# Side-chain mutations in a minibinder against a PfpI-family protease

The target is an intracellular protease of the PfpI family. Its site combines a largely nonpolar helical surface with an exposed strand.

Target sequence: MSKKIAVLITDEFEDSEFTSPAEAFRKAGHEVITIEKQAGKTVKGHKGEASVSIDKAIDEVQPAEFDALLLPGGHSPDSLRSDSRFVTFTRDFVDSGKPVFAICHGPQAADQRRSGARPQINGREIDRH

Starting binder, 89 residues: GANAQIINPETMYVLIYELAEDLLEILKDESLSKEEKKEKIKEKIEEYEEIIKKENGEIYLEFEMPSENRLDVYVYNENGELIFFIEIQ

The predicted pose of the binder on its target:
Amino acid sequence: MSKKIAVLITDEFEDSEFTSPAEAFRKAGHEVITIEKQAGKTVKGHKGEASVSIDKAIDEVQPAEFDALLLPGGHSPDSLRSDSRFVTFTRDFVDSGKPVFAICHGPQAADQRRSGARPQINGREIDRH
Amino acid sequence: GANAQIINPETMYVLIYELAEDLLEILKDESLSKEEKKEKIKEKIEEYEEIIKKENGEIYLEFEMPSENRLDVYVYNENGELIFFIEIQ
Repeated sequence: MSKKIAVLITDEFEDSEFTSPAEAFRKAGHEVITIEKQAGKTVKGHKGEASVSIDKAIDEVQPAEFDALLLPGGHSPDSLRSDSRFVTFTRDFVDSGKPVFAICHGPQAADQRRSGARPQINGREIDRH
Repeated sequence: GANAQIINPETMYVLIYELAEDLLEILKDESLSKEEKKEKIKEKIEEYEEIIKKENGEIYLEFEMPSENRLDVYVYNENGELIFFIEIQ
């Protein structure tokens, strides 16, 4: 059954942490809806390999419209965290009991040998303690 | 980064989504104790790990269940690098 997946994303996202899951979900027949401050704008990945057109502005959407949330890493989460609308959307989505897919960026991968660190995504820690 | 280690990402992401849906059903089952949920979650994760490995090479799944209603799933590649994190409540 086709699912509708929300993506909170802005400039300096880690390129493959959006492009790989987005391509996979789209090929499986799911809708991948990119969300930022302005619909129609283009945001660019940290590595300069990906450009992503924004489908919806954050003010145009509510968590109830979506089946899952995808949060690519890089510097994008840091930028979005400064805007409470993205923080509130994420919190409300998490509280709705639907899946949140957090893609780890490079610093978290390096920390695996030392154990324990949780990723921080889009201004909100995933751990919902 | 982490996607350079994934052999067939199309299969992996889709299977992880399906796993997340199955795990959410277990978490929402009010007839199960925390211990019963933990056992069912372990079985489901092991099932999906085997399926994913057939298509994606050495991928390892681990989980933590901090409370009866919270589940964190960690996906590692063969180098021990964390490539994917799922939070389910």

The binder's first helix lies against target residues including Pro21, Phe25 and Phe101, while its third strand pairs with the target backbone at Val100 and Ala102. All structures and binding outcomes here are computed rather than measured. Every mutation is in the binder, and each mutant is compared with the baseline, the highest-ranking design up to that point.

## 1. Glu21 to Pro and Tyr74 to Gly

Changing Glu21 to Pro and Tyr74 to Gly lowers the rank, and no reliable binding position emerges. Glu21 forms a salt bridge with target Lys3, whereas Tyr74 has no consistent target contact. Proline may disturb the first helix and glycine the second strand, but their effects cannot be separated.

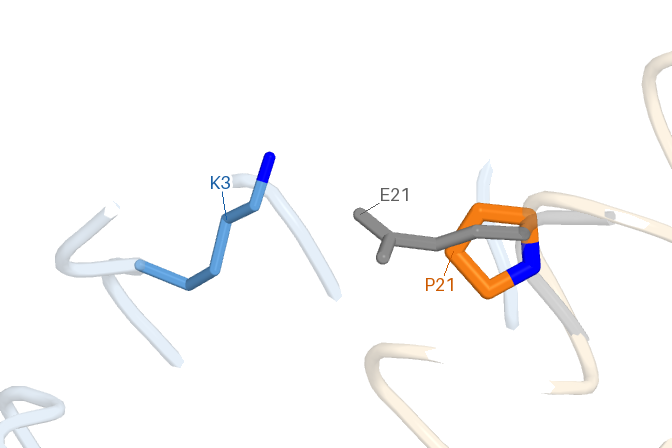
Glu21 to Pro, overlaid on the earlier pose, with the old side chain gray, the new one orange and target Lys3 blue. Here and below, any dashes link polar atoms that lie close in one sampled model; the discussion ignores those that don't recur across predictions.

## 2. Tyr13 to Ala

The Tyr13 to Ala mutant ranks lower. From the first helix, the tyrosine covers target Ser20, Pro21, Ala24 and Phe25. Alanine probably leaves this patch unfilled, and the binder's placement becomes uncertain.

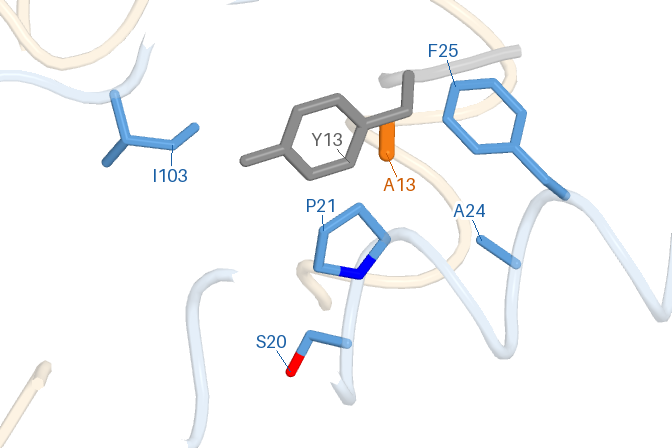
Tyr13 to Ala beside target Ser20, Pro21, Ala24 and Phe25.

## 3. Tyr17 to Phe

Tyr17 to Phe leaves the rank about the same. This helix residue keeps its contacts with target Lys3, Phe25, Ala68 and Phe101, adding Ile5 and His30 as the binder shifts. The hydroxyl appears dispensable in this setting, but the baseline retains tyrosine.

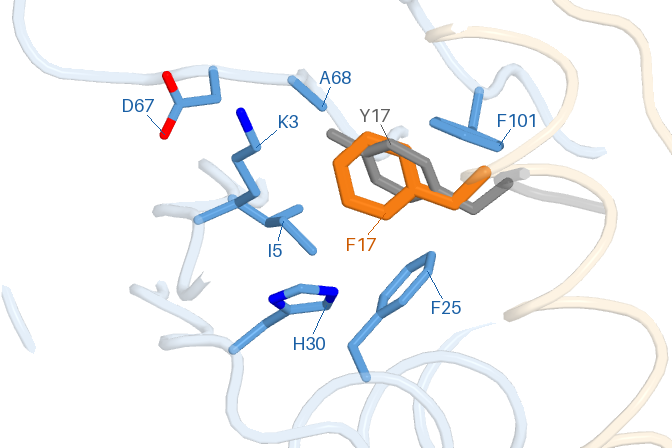
Tyr17 to Phe among target Lys3, Ile5, Phe25, His30 and Phe101.

## 4. Tyr13 to Asp

With Tyr13 to Asp, the design ranks lower and cannot be placed reliably. A short, charged group replaces the ring that lies against target Pro21, Ala24 and Phe25, probably a poor match for these nonpolar residues.

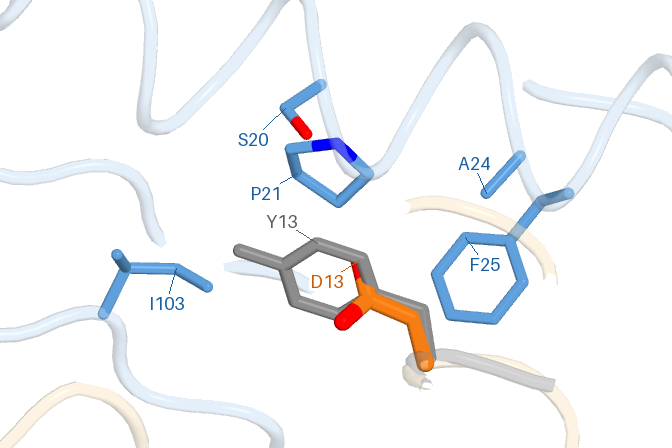
Tyr13 to Asp, overlaid on the earlier pose, near target Pro21, Ala24 and Phe25.

## 5. Tyr76 to Ser

Tyr76 to Ser ranks about level with the baseline and is not kept. The tyrosine, on the second strand, has no lasting target contact, and serine only grazes target Arg113 in a shifted pose. The position appears peripheral.

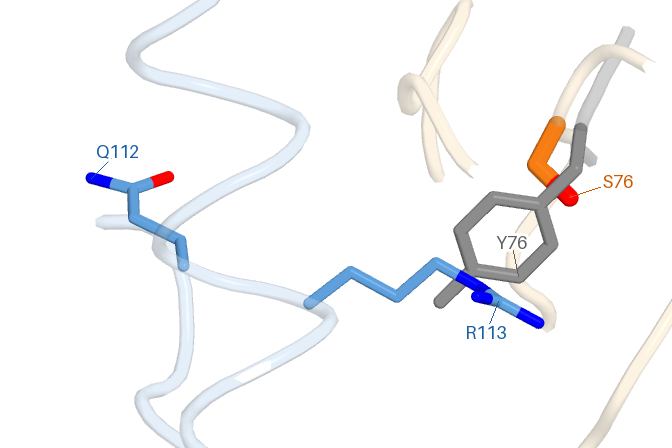
Tyr76 to Ser near target Gln112 and Arg113.

## 6. Ile86 to Met

Mutating Ile86 to Met gives a lower rank and an uncertain binding position. Isoleucine projects from the third strand onto target Phe101. Methionine is also nonpolar, so the loss may reflect shape: branched isoleucine is less flexible and favors strands.

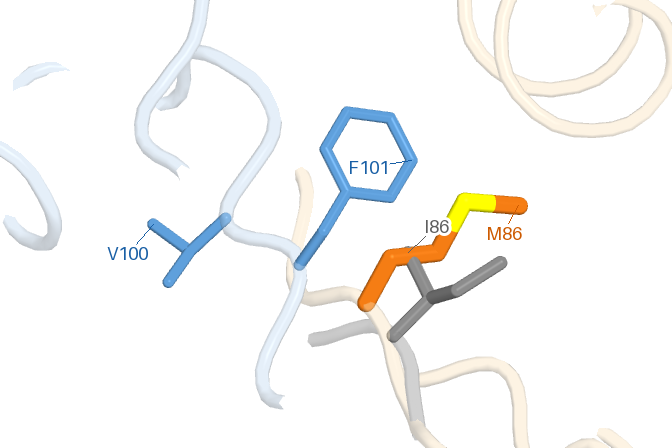
Ile86 to Met beside target Val100 and Phe101.

## 7. Glu87 to Tyr

Glu87 to Tyr ranks higher and becomes the baseline. This strand position keeps its backbone hydrogen bond to target Val100, and the ring adds packing against target Val94 and Ile121, plausibly explaining the gain. The binder also shifts, gaining contacts with target Ala24, Phe101 and Ala110 and losing one with Gly97.

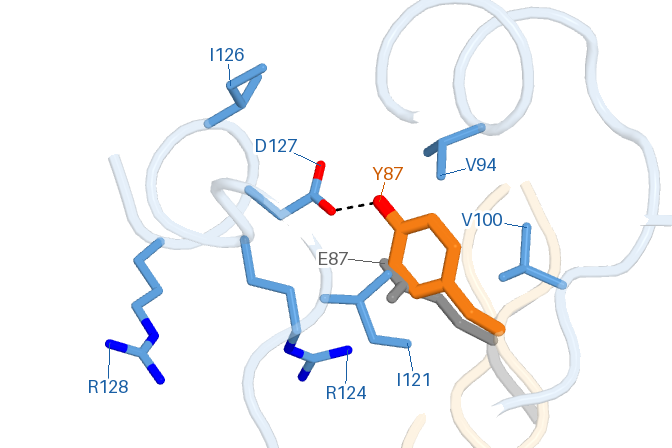
Glu87 to Tyr with target Val94, Val100 and Ile121.

## 8. Tyr17 to Phe

On the new baseline, Tyr17 to Phe ranks lower. The ring keeps its partners and again adds target His30, so local contacts do not explain the decline. The binder moves and its Glu81 loses target Ala110, which may contribute.

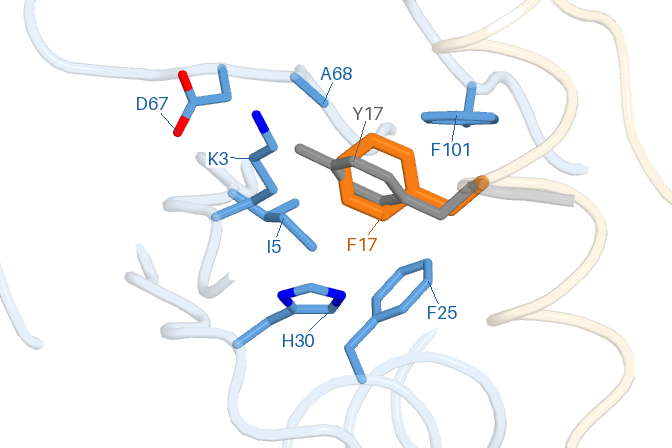
Tyr17 to Phe with target Lys3, Phe25, His30 and Phe101.

## 9. Asn3 to Met

The rank holds roughly steady with Asn3 to Met, which is not carried forward. Unlike asparagine, methionine reaches from this loop to target Ser16 and Glu17. Losses elsewhere, including the backbone hydrogen bond between binder Ile83 and target Cys104, may offset that packing.

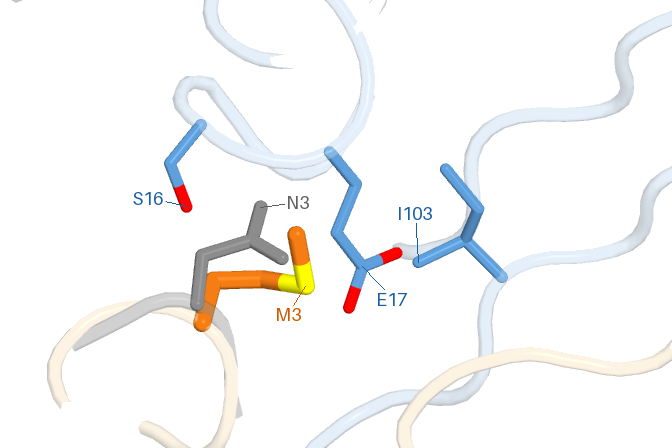
Asn3 to Met near target Ser16, Glu17 and Ile103.

## 10. Tyr13 to Val

Tyr13 to Val ranks far lower, with no dependable placement. In this baseline the ring spans target Ser20, Pro21, Ala24, Phe25 and Ile103. Valine is nonpolar but short, suggesting that the patch needs reach as well as hydrophobicity.

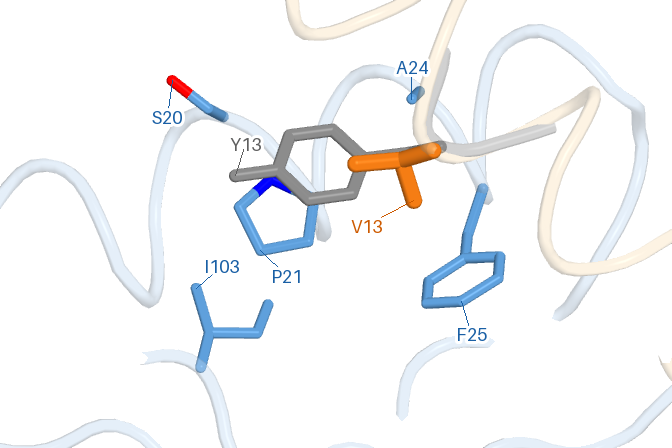
Tyr13 to Val facing target Pro21, Ala24, Phe25 and Ile103.

## 11. Gly1 to Ala

Gly1 to Ala makes little difference to the rank, and the baseline stands. Neither residue engages the target consistently from the chain's end. Binder Phe85 loses contact with target Ile121 at no evident cost.

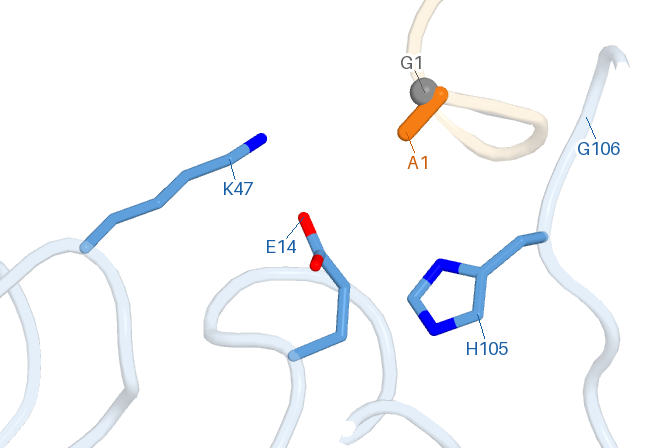
Gly1 to Ala with target Glu14, Lys47, His105 and Gly106.

## 12. Asn3 to Gln and Tyr87 to Glu

Together, Asn3 to Gln and Tyr87 to Glu rank lower. Neither residue at position 3 makes a stable contact. Glu87 retains the backbone bond to target Val100 but gives up target Val94 and Ile121, while binder Glu81 and Phe85 also lose packing. Given mutant 7, the reversal at position 87 is the likelier cause.

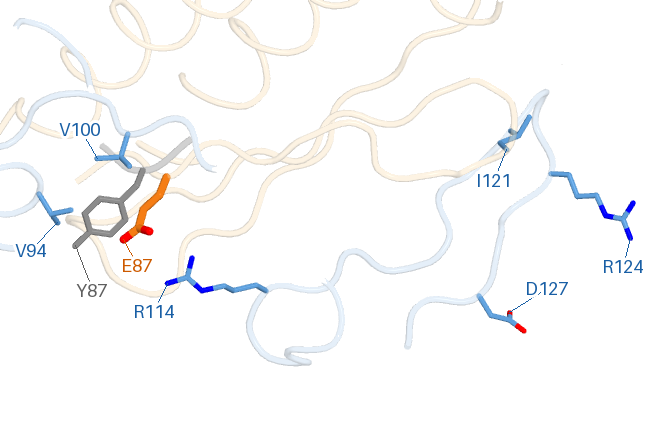
Tyr87 to Glu beside target Val94, Val100 and Ile121.

## 13. Phe84 to Ile

The Phe84 to Ile mutant ranks far higher and becomes the baseline. Phenylalanine touches target Phe101, Ala102 and Ile103, whereas isoleucine touches only Ile103, and some packing elsewhere disappears. The contacts therefore do not explain the gain. A compact, branched residue may fit better or stabilize the pairing strand.

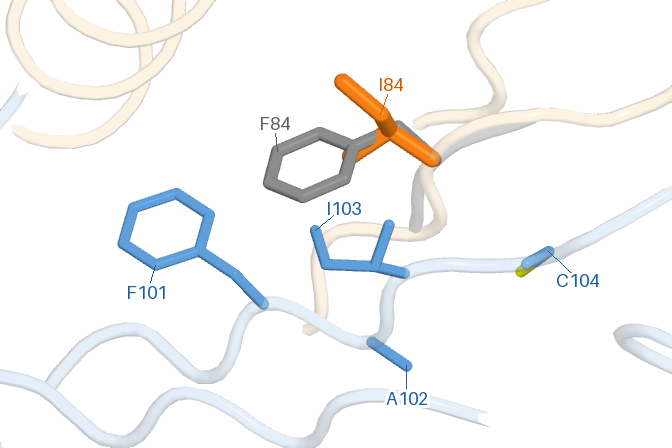
Phe84 to Ile along target Phe101, Ala102, Ile103 and Cys104.

## 14. Ala20 to Gly and Phe85 to Gln

Combining Ala20 to Gly with Phe85 to Gln sends the rank far lower. Glycine loses alanine's contacts with target Pro99 and Phe101 and may loosen the helix. In the shifted complex, glutamine keeps the strand's backbone bond to target Ala102 but not the packing against it. Either loss could be responsible.

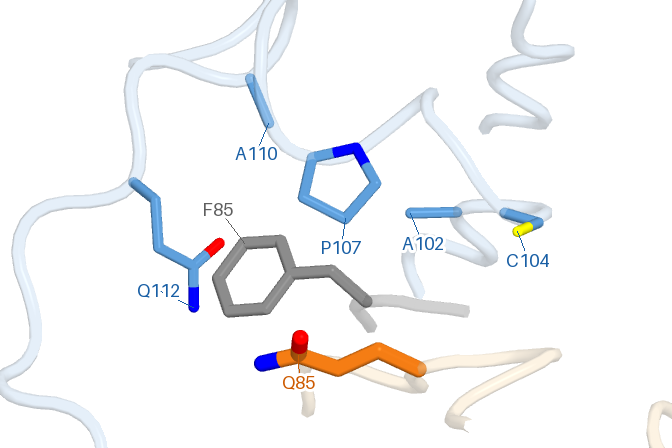
Phe85 to Gln near target Ala102, Cys104 and Pro107.

## 15. Tyr13 to Asp and Ile86 to Glu

Tyr13 to Asp with Ile86 to Glu ranks far lower and yields no well-defined complex. The original residues cover nonpolar surface around target Phe25 and Phe101, respectively. Burying acidic groups there is probably costly, although only Asp13 has been tested alone.

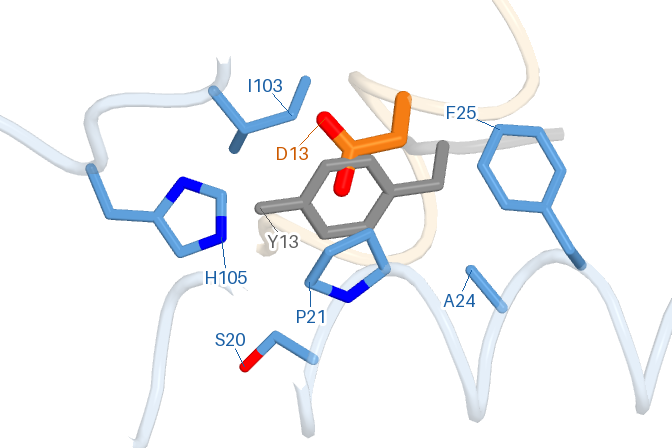
Tyr13 to Asp with target Pro21, Ala24, Phe25 and Ile103.

## 16. Tyr76 to Phe

Tyr76 to Phe ranks about the same and is not adopted. Phenylalanine rests against target Arg113, where tyrosine has no persistent contact. As with serine, touching this arginine seems to add little.

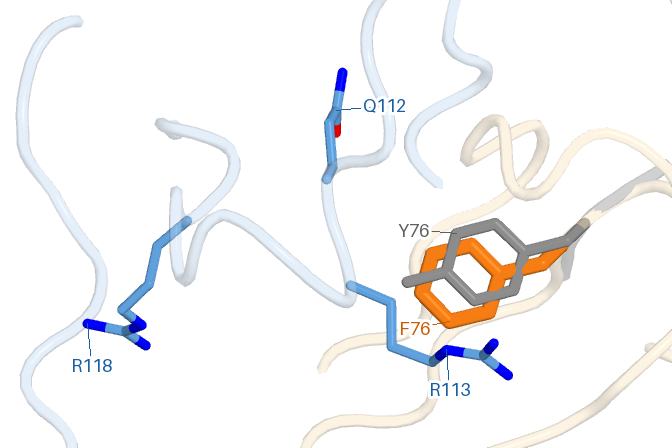
Tyr76 to Phe near target Gln112, Arg113 and Arg118.

## 17. Ile84 to Lys

A far lower rank follows from Ile84 to Lys. Lysine still meets target Ile103 and adds His105, but the binder moves: its Ala20 leaves target Pro99 and Phe101, and its Leu82 leaves target Cys104. A long, charged side chain probably disrupts the close fit here.

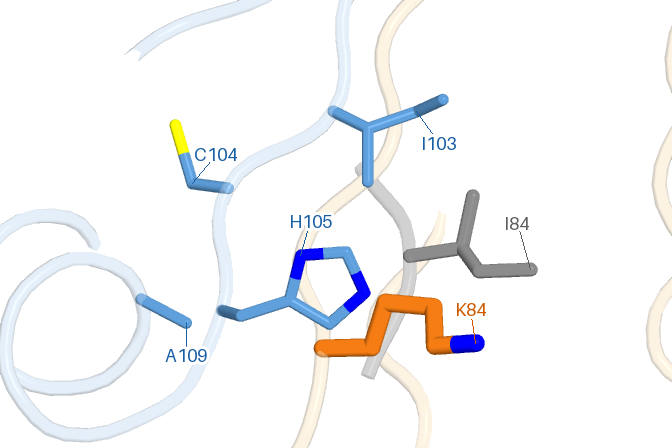
Ile84 to Lys near target Ile103 and His105, with the old binder overlaid on the new pose.

## 18. Met12 to Phe and Ile88 to Leu

Met12 to Phe and Ile88 to Leu together rank higher, and both enter the baseline. Helix position 12 has no regular target contact before or after. On the strand, Leu88 reaches target Pro99, which isoleucine does not. Binder Leu24 also gains target Lys98 and Pro99, and binder Lys28 hydrogen-bonds to the backbone of target Gly97. Closer engagement of this loop may explain the gain, but neither mutation can be credited alone.

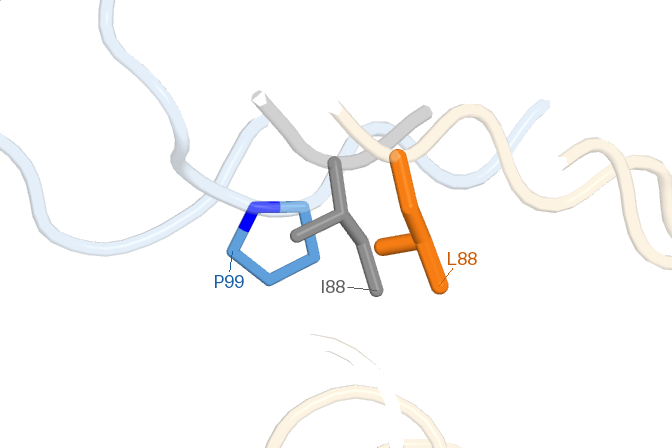
Ile88 to Leu beside target Pro99.

## 19. Tyr17 to Arg and Leu82 to Val

The mutant carrying Tyr17 to Arg and Leu82 to Val ranks far lower. Arginine keeps target Phe25 and Phe101 and hydrogen-bonds to His30, but loses Lys3, Ile5 and Ala68. Binder loop position 82 trades target Pro119 for Gln112. Both mutations give up nonpolar partners, so either may contribute.

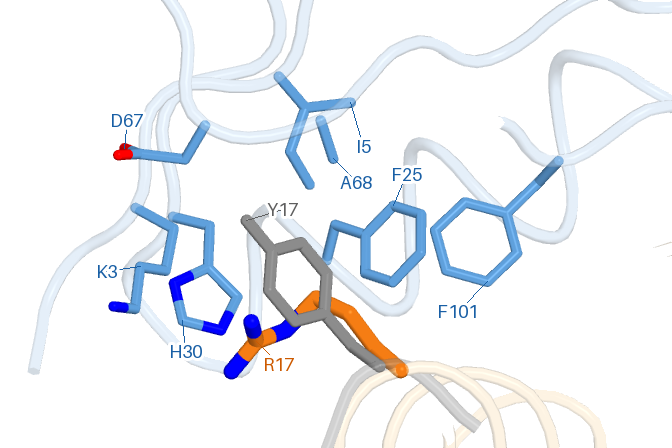
Tyr17 to Arg among target Lys3, Ile5, Phe25, His30 and Phe101.

## What the predictions favor

Mutant 18 is the best design overall and ranks far higher than the start. It carries Met12 to Phe, Phe84 to Ile, Glu87 to Tyr and Ile88 to Leu.

Final sequence: GANAQIINPETFYVLIYELAEDLLEILKDESLSKEEKKEKIKEKIEEYEEIIKKENGEIYLEFEMPSENRLDVYVYNENGELIIFIYLQ

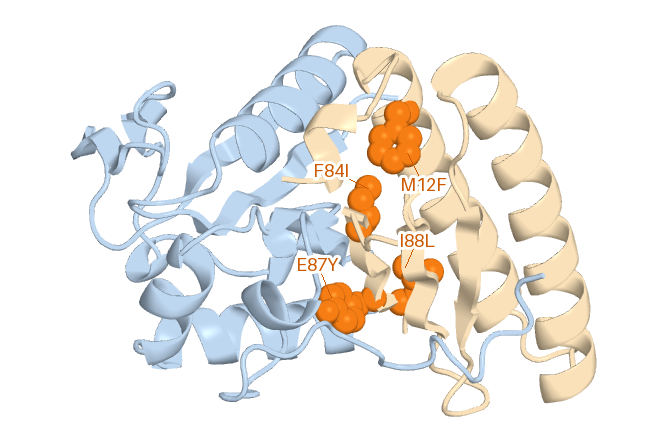
The final complex, with the target pale blue, the binder pale orange and side chains that differ from the start as orange spheres.

The predictions favor a binder strand that pairs with the target backbone at Val100, Ala102 and Cys104. Along it, they prefer branched, nonpolar isoleucine at binder positions 84 and 86, against target Ile103 and Phe101, and tyrosine over glutamate at 87. On the binder helix, they favor large aromatic residues at 13 and 17, with tyrosine the safer choice at 17. Support for binder Phe12, Ala20, Leu82, Phe85, Leu88 and the Glu21 salt bridge comes only from paired mutations.

For predicted binding, the changes to avoid are short side chains at binder position 13, methionine at 86 and charged residues against the nonpolar center of the site. The single mutations tried at binder positions 1, 3 and 76 matter little, even when they add contacts.